# A minibinder against the ribonuclease P protein component

The starting design is a helical minibinder of 77 residues, set against the protein component of ribonuclease P from Eubacteriales. All structures and binding outcomes here are computational estimates, and none has been measured.

Target sequence: MKPVTLKLNKEYKRAYYRGSYKAGPLLVTYMVKNNRRMIRYGITTGKKIGNAVKRNRSRRIIRAAFRQFLDDFSFSDFPEGLDFVFVAREKTPEAKSTDLYKAMRYQVSHLLSKQK

Starting design: HEEESEDNDEGVFPLFEQQTDNELIKILFEVGVSEDQAELVLYYRDAGDVKRMKEVMGEEKFRRAVDKVMDKLEIDD

Modelled complex:
């Protein structure tokens, strides 16, 4: 599945305000239904993560982790569609990509189990 | 009981964490938080205590600060 990205600040805000979330030391995951019959995602970084190199690494490993998750996981039980927002944390740029993927898989699976 | 049922205070805490001290202080002054209160908010932000942050600021200033923090985050993809 090819993921579609969020483009508008209001789409990020909707996930923060209306979504469910799960936080961990490497990543925070927000999730909200979008009623667009697709899976979309966005990535948020703040200046406290570090310089542009660290922010870019954080985006790269989060992007790779989500693409791998989409290859490994079926969203057929959620036909209305879902938006995800992944927020990098201070330790994210130093994380191994495999650890980031494990964190994301746990957090997304947790959030999905709470939906119905 | 469940914190998810009304305000998403725990869910917005990571957004405050993404701000440098200088960035957060500017936002706090914009919403009317005093210098002394701003120092306490920074202390509680660093301690991970969002409940105390909200207590120091009051609900209205906290909600306004959340909105400004969201506007400051760098979005991508």
């Amino acid at each position: 599945m090819k993921p579609v990205t969020l483009k508008l600040n209001k789409e990020y805000k909707r996930a923060y305000y209306r979504g469910s979330y799960k936080a961990g030391p490497l990543l925070v995951t927000y999730m909200v239904k979008n009623n667009r019959r697709m899976i979309r995602y966005g990535i948020t970084t703040g200046k406290k993560i570090g310089n542009a190199v660290k922010r870019n690494r954080s985006r790269r490993i989060i992007r790779a982790a989500f693409r791998q998750f989409l290859d490994d996981f079926s969203f057929s039980d959620f036909p209305e569609g879902l938006d995800f927002v992944f927020v990098a944390r201070e330790k994210t740029p130093e994380a191994k990509s495999t650890d980031l993927y494990k964190a994301m898989r746990y957090q997304v699976s947790h959030l999905l189990s709470k939906q119905k | 009981h469940e914190e998810e049922s009304e305000d998403n205070d725990e869910g917005v805490f990571p957004l405050f964490e993404q701000q440098t001290d200088n960035e957060l202080i500017k936002i706090l002054f914009e919403v009317g938080v005093s210098e002394d209160q701003a120092e306490l908010v920074l202390y509680y932000r660093d301690a991970g205590d969002v409940k105390r942050m909200k207590e120091v600021m009051g609900e209205e200033k906290f909600r306004r600060a959340v909105d400004k923090v969201m506007d400051k985050l760098e979005i991508d993809d």

The binder's first helix lies across target Y16, Y21, V28, Y30 and V87, with binder E17 pairing with target R89 and binder Q18 bonding to the backbone of target K47 and K48. The fifth helix rests on target K13, Y16 and Y17. The acidic tail that follows runs along target I43 to T45 and reaches target R55, R59 and R63. This design is the current lead until a mutant improves on it.

## E23Q + D76S

Binder E23 forms a salt bridge with target K47, and binder D76 does so with target R59 and R63. Neutralizing both is predicted to be tolerated, with no real change, so the current lead stays. Q23 still leans on K47, while S76 keeps the backbone bonds to target Y12 and I43 and adds side-chain hydrogen bonds to both. These may offset the lost charge pairs.

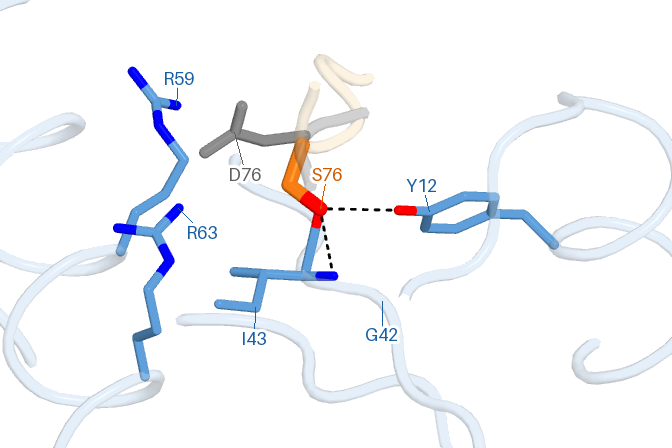
D76S near target Y12, I43, R59 and R63, with the old side chain gray, the new one orange and target residues blue. Each close-up shows one of several predicted models, with close polar atoms joined by dashes; the description keeps to bonds found in a majority of the models.

## P14D + L73E

Binder P14 sits against target V28, and binder L73 against target T44. The mutant is predicted to be damaging and is dropped. It cannot be placed reliably on the target, so its contacts are unknown. Burying a carboxylate where a nonpolar side chain sat is probably costly, even on a basic target, but either swap could be responsible.

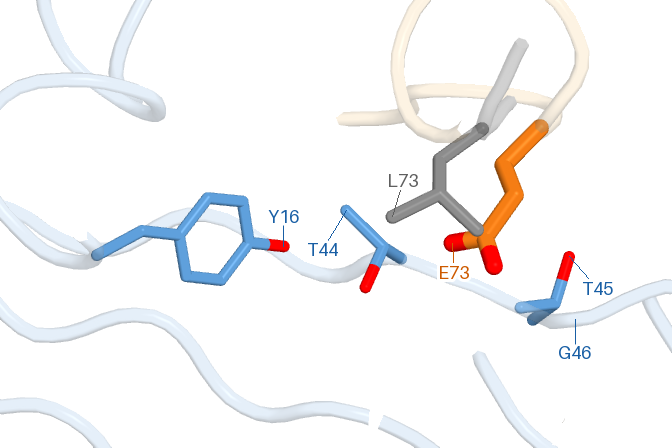
L73E beside target Y16, T44, T45 and G46.

## N8R + D77Y

In the first helix, binder N8 bonds to the backbone of target Y16 and touches target Y21. The binder's terminal D77 only grazes target T5, L6, K7 and Y12. These swaps are predicted to be tolerated, without a gain, and are not kept. R8 shifts to target Y17, lying against it and bonding to its backbone, while Y77 merely brushes K7. This looks like an even trade of peripheral contacts.

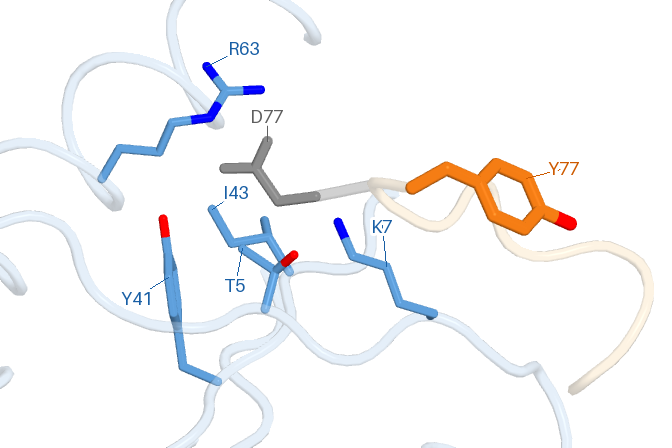
D77Y with target T5, K7, Y41, I43 and R63.

## N8F + G11W

This mutant puts aromatic rings in place of binder N8, which meets target Y16 and Y21, and binder G11, whose backbone bonds to target Y21 and Y30. It is predicted to be tolerated but no better, leaving the current lead unchanged. W11 nestles among target Y16, Y17, Y21 and Y30, whereas F8 finds no lasting partner. The added packing may only repay the lost hydrogen bonds.

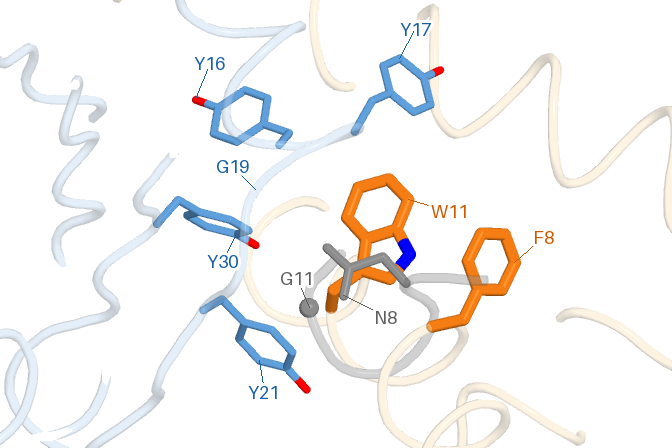
G11W and N8F among target Y16, Y17, Y21 and Y30.

## V12I + D46L

Binder V12 hardly reaches target Y30, and binder D46, in the third helix, is similarly marginal to target K48. The prediction is a tolerated, neutral change, and neither swap is retained. I12 reaches target Y16 and Y17, while L46 makes no consistent contact. Binder T20 loses target K47, and binder D67 trades target K13 for Y17, shifts that may cancel any benefit.

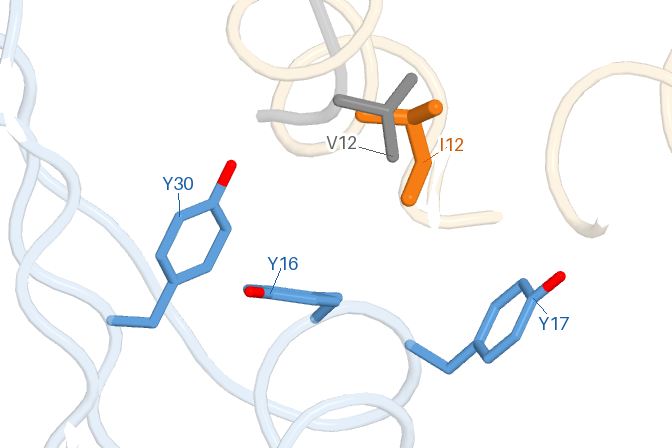
V12I near target Y16, Y17 and Y30.

## D46E + L73Q

Binder D46, on the fringe of target K48, is lengthened, and binder L73, which rests on target T44, becomes polar. The pair is predicted to be tolerated and does not displace the current lead. E46 has no stable partner, and Q73 still lies against T44. Position 73 apparently does not need a strictly hydrophobic side chain, which suits a partly polar neighbor such as threonine.

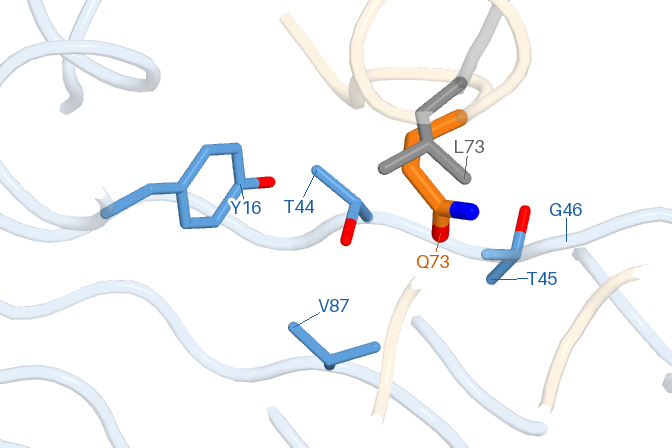
L73Q with target Y16, T44, T45 and V87.

## E17V + Q18H

Binder E17 forms the salt bridge to target R89. Binder Q18 touches target V87 and bonds to the backbone of target K47, K48 and A88. Replacing both is predicted to be damaging, and the mutant is set aside. No dependable bound arrangement emerges. Valine cannot pair with arginine, and a histidine ring may fit poorly where glutamine lay, but the two effects cannot be separated.

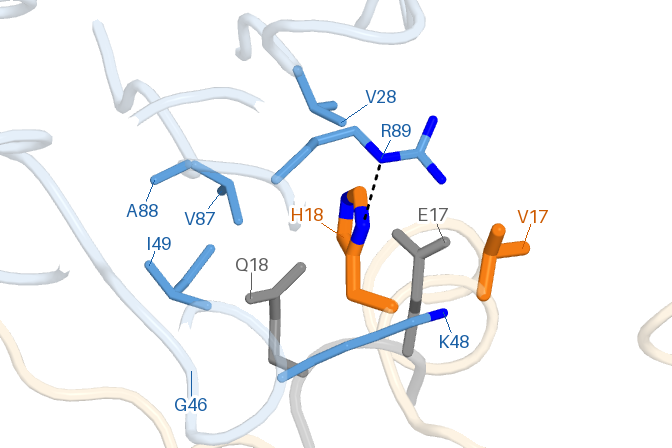
Q18H and E17V near target K48, V87, A88 and R89.

## P14V + D67N

Binder P14 contacts target V28, and binder D67, in the fifth helix, pairs with target K13. Predicted to be tolerated, the mutant comes out level with the current lead and is not adopted. V14 preserves the V28 contact, and N67 exchanges the salt bridge for a hydrogen bond to target Y17. Another small nonpolar residue seems able to stand in for the proline.

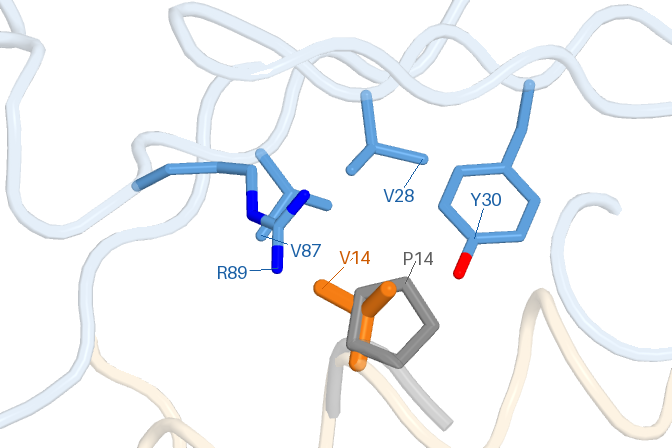
P14V beside target V28, Y30, V87 and R89.

## G11A + I75H

Binder G11 meets target Y21 and Y30 through its backbone, while binder I75, in the tail, lies against target N9 and Y12. This pair is predicted to be advantageous and becomes the current lead. A11 sets its methyl group on Y21 and keeps the bond to Y30. H75 hydrogen bonds to target N9 and Y16 while fitting against target Y12 and T44. Alanine may steady the helix, and histidine likely suits a site lined with polar groups, though neither swap is tested alone.

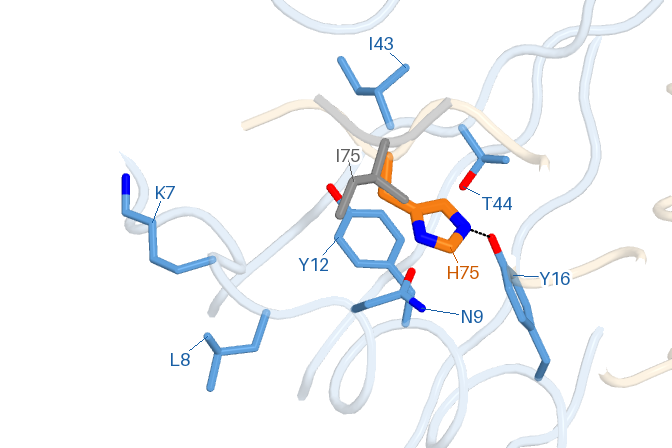
I75H among target N9, Y12, Y16 and T44.

## A11F + E17S

Binder A11 now touches target Y21 and Y30, and binder E17 still pairs with target R89. The swaps are predicted to be damaging and are discarded. F11 engages the same partners as alanine, while S17 loses R89 and only skims target K48. Tail contacts also shift, with binder D76 losing its salt bridge to target R59. Since position 11 accepts tryptophan in an earlier mutant, the missing glutamate is the likelier cause.

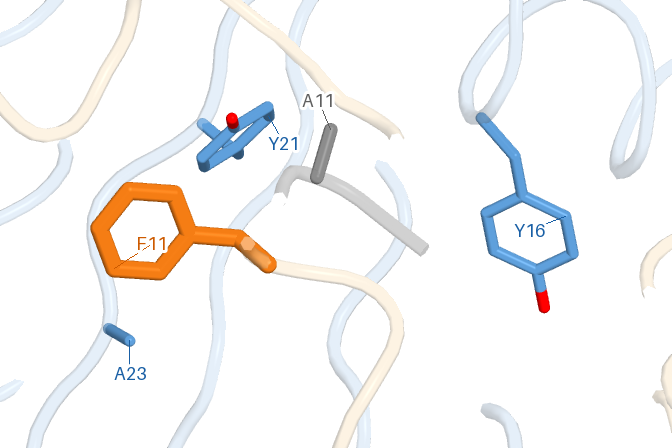
A11F near target Y16, Y21 and A23.

## E23M + E74L

Binder E23, in the second helix, pairs with target K47. Binder E74 bonds to target T45 and forms salt bridges with target R55 and R59. Making both hydrophobic is predicted to be damaging, so the current lead stands. The modelled complex is too uncertain to show contacts. One plausible cause is that leucine sits poorly between a threonine hydroxyl and charged arginines.

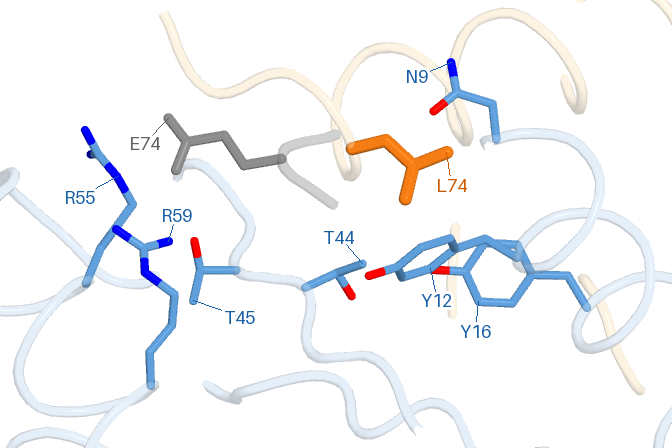
E74L with target T44, T45, R55 and R59.

## E23S + E74N

The same binder glutamates, E23 at target K47 and E74 at target T45, R55 and R59, become neutral and polar. This is predicted to be tolerated, with no improvement to carry forward. S23 almost leaves K47, and N74 loses the arginines but stays against T45 with its backbone bond intact. These salt bridges therefore seem dispensable, suggesting that the preceding mutant suffers from something beyond lost charge.

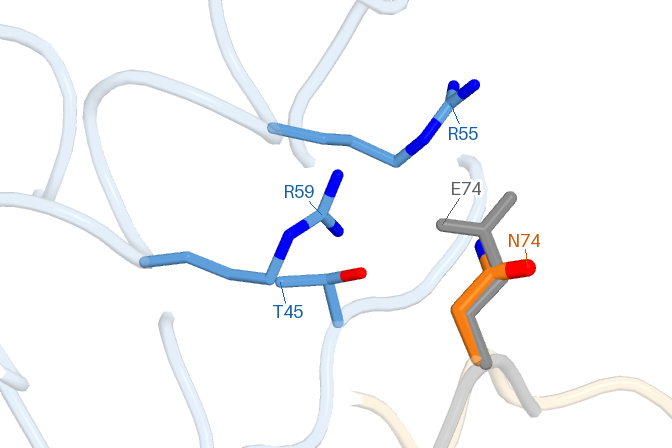
E74N beside target T45, R55 and R59.

## E74D + H75Y

Binder E74 spans target T45, R55 and R59, and binder H75 hydrogen bonds to target N9 and Y16. The combination is predicted to be damaging and is not kept. D74 holds R55 and the T45 backbone but loses R59, and binder D76 also loses its salt bridge there. Y75 touches target N9 and Y12 without histidine's hydrogen bonds. With asparagine tolerated at 74, suspicion falls more on position 75, although both swaps may contribute.

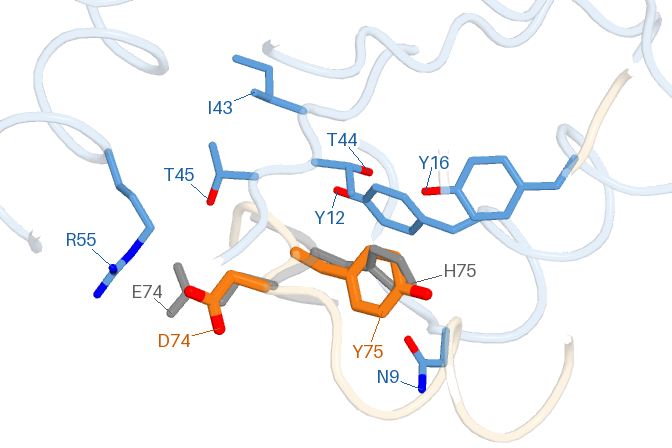
E74D and H75Y near target N9, Y12, Y16, T45 and R55.

## D67E + D77Q

In the current lead, binder D67 hydrogen bonds to target Y17, while binder D77 touches target T5 and pairs with target K7. The mutant is predicted to be advantageous, and both swaps join the current lead. E67 bonds to and lies against Y17 while also forming a salt bridge with target K13. Q77 rests on K7 and hydrogen bonds to target N9. Glutamate's extra methylene plausibly lets it serve K13 and Y17 at once, but the new terminus may share the credit.

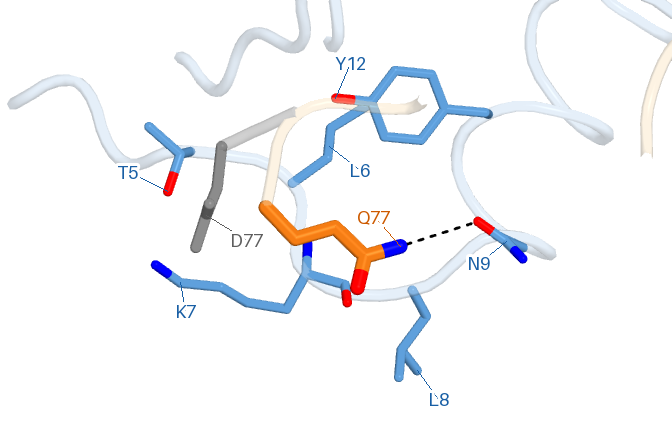
D77Q with target T5, K7, N9 and Y12.

## Q18L

Binder Q18, at the end of the first helix, now touches target V87 and makes a backbone bond with target K48. Leucine is predicted to be tolerated, with little net effect, so the current lead keeps glutamine. L18 contacts target T45, I49 and V87, and its backbone bonds to target K47 and K48. The site evidently has room for a hydrophobic side chain, and the backbone bonds do not require glutamine.

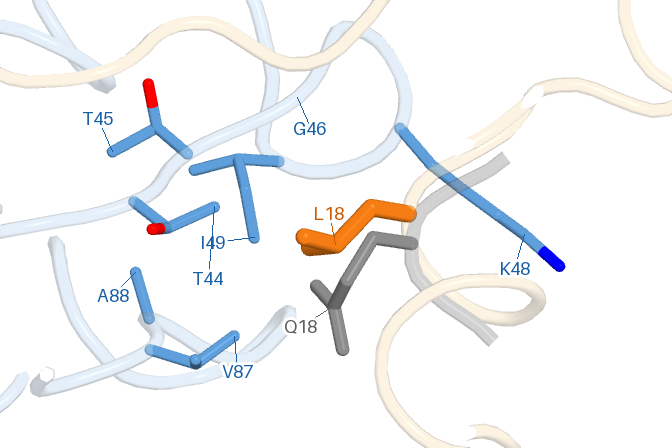
Q18L among target T45, K48, I49 and V87.

## Q19I

Binder Q19, in the loop after the first helix, makes only glancing contact with target K48. This single swap is predicted to be advantageous and enters the current lead. I19 is just as marginal to K48, so the contacts do not explain the gain. A branched side chain might restrict the loop usefully, but that is conjecture.

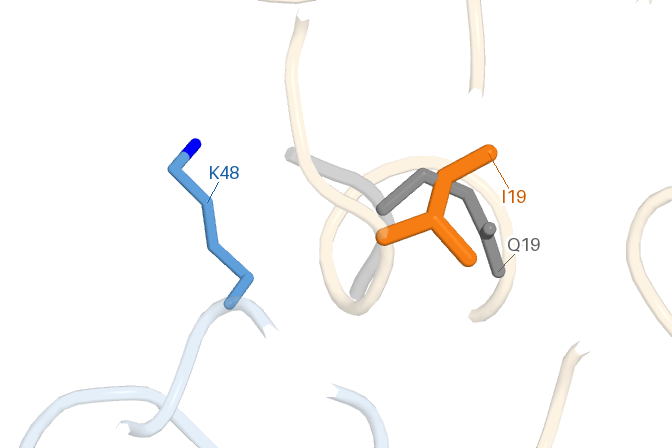
Q19I beside target K48.

## Q18L + L73V

Binder Q18 lies on target V87 with backbone bonds to target K47 and K48, and binder L73 rests on target T44. Together the swaps are predicted to be advantageous, and the mutant becomes the current lead. L18 keeps the backbone bonds and contacts target T44, T45 and V87. V73 stays on T44, and binder T20 gains target K48. The smaller valine may give L18 room to reach T44, which it does not contact as a single swap. However, L73V is never tested alone, and the background now includes I19.

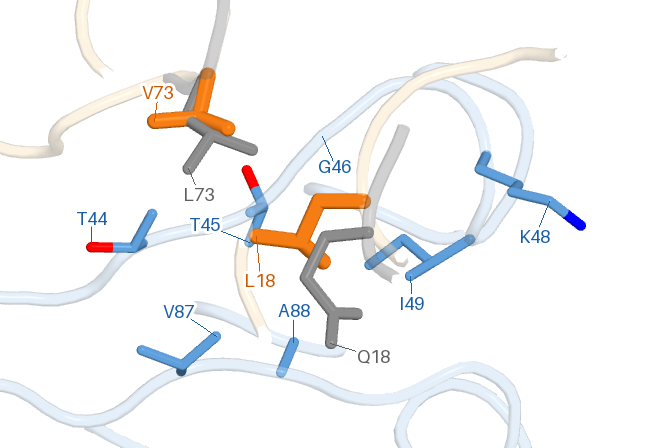
Q18L and L73V around target T44, T45, K48 and V87.

## G11A + Q18L + Q19I + D67E + L73V + I75H + D77Q

The best design overall carries these seven swaps. It is predicted to bind far better than the starting design, and its interface is modelled with confidence.

Final design: HEEESEDNDEAVFPLFELITDNELIKILFEVGVSEDQAELVLYYRDAGDVKRMKEVMGEEKFRRAVEKVMDKVEHDQ

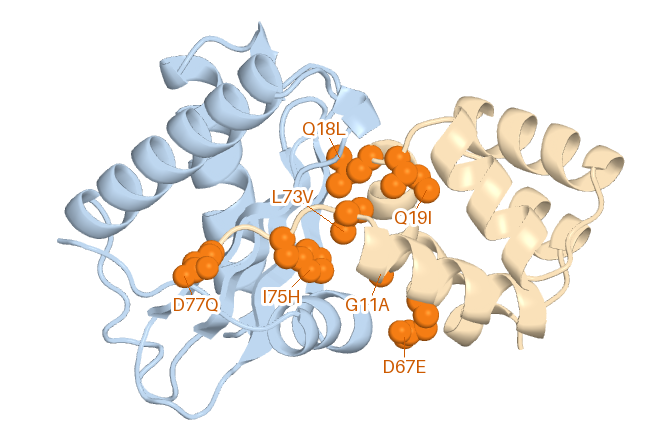
The whole final complex, with the target pale blue, the binder pale orange and the side chains that differ from the start as orange spheres.

## What this target wants from a binder

Along the binder's first helix, the predictions favor nonpolar contacts edged by an acid: alanine at 11 against target Y21, proline or valine at 14 against target V28, and glutamate at 17 for target R89. Leucine at binder position 18 is favored together with valine at 73, both meeting target T44. Isoleucine is favored at binder position 19 for reasons that remain unclear.

In the fifth helix, binder V66, M70 and D71 cover the target's K13, Y16 and Y17 face, though they are never varied. The favored designs add glutamate at 67, long enough to reach both K13 and Y17. The binder's tail keeps its backbone bonds to target I43 and T45, with a polar residue at 74, histidine at 75 for target N9 and Y16, aspartate or serine at 76, and glutamine at 77.

The predictions argue against acids at binder positions 14 and 73, loss of the glutamate at 17, hydrophobic residues at 23 and 74, and aspartate at 74 beside tyrosine at 75, although each warning rests on paired swaps. Extra bulk at 8, 11 or 12 brings no predicted gain. Basic as this target surface is, several salt bridges can go at little predicted cost, and the predictions favor side chains whose length and polarity match their immediate neighbors.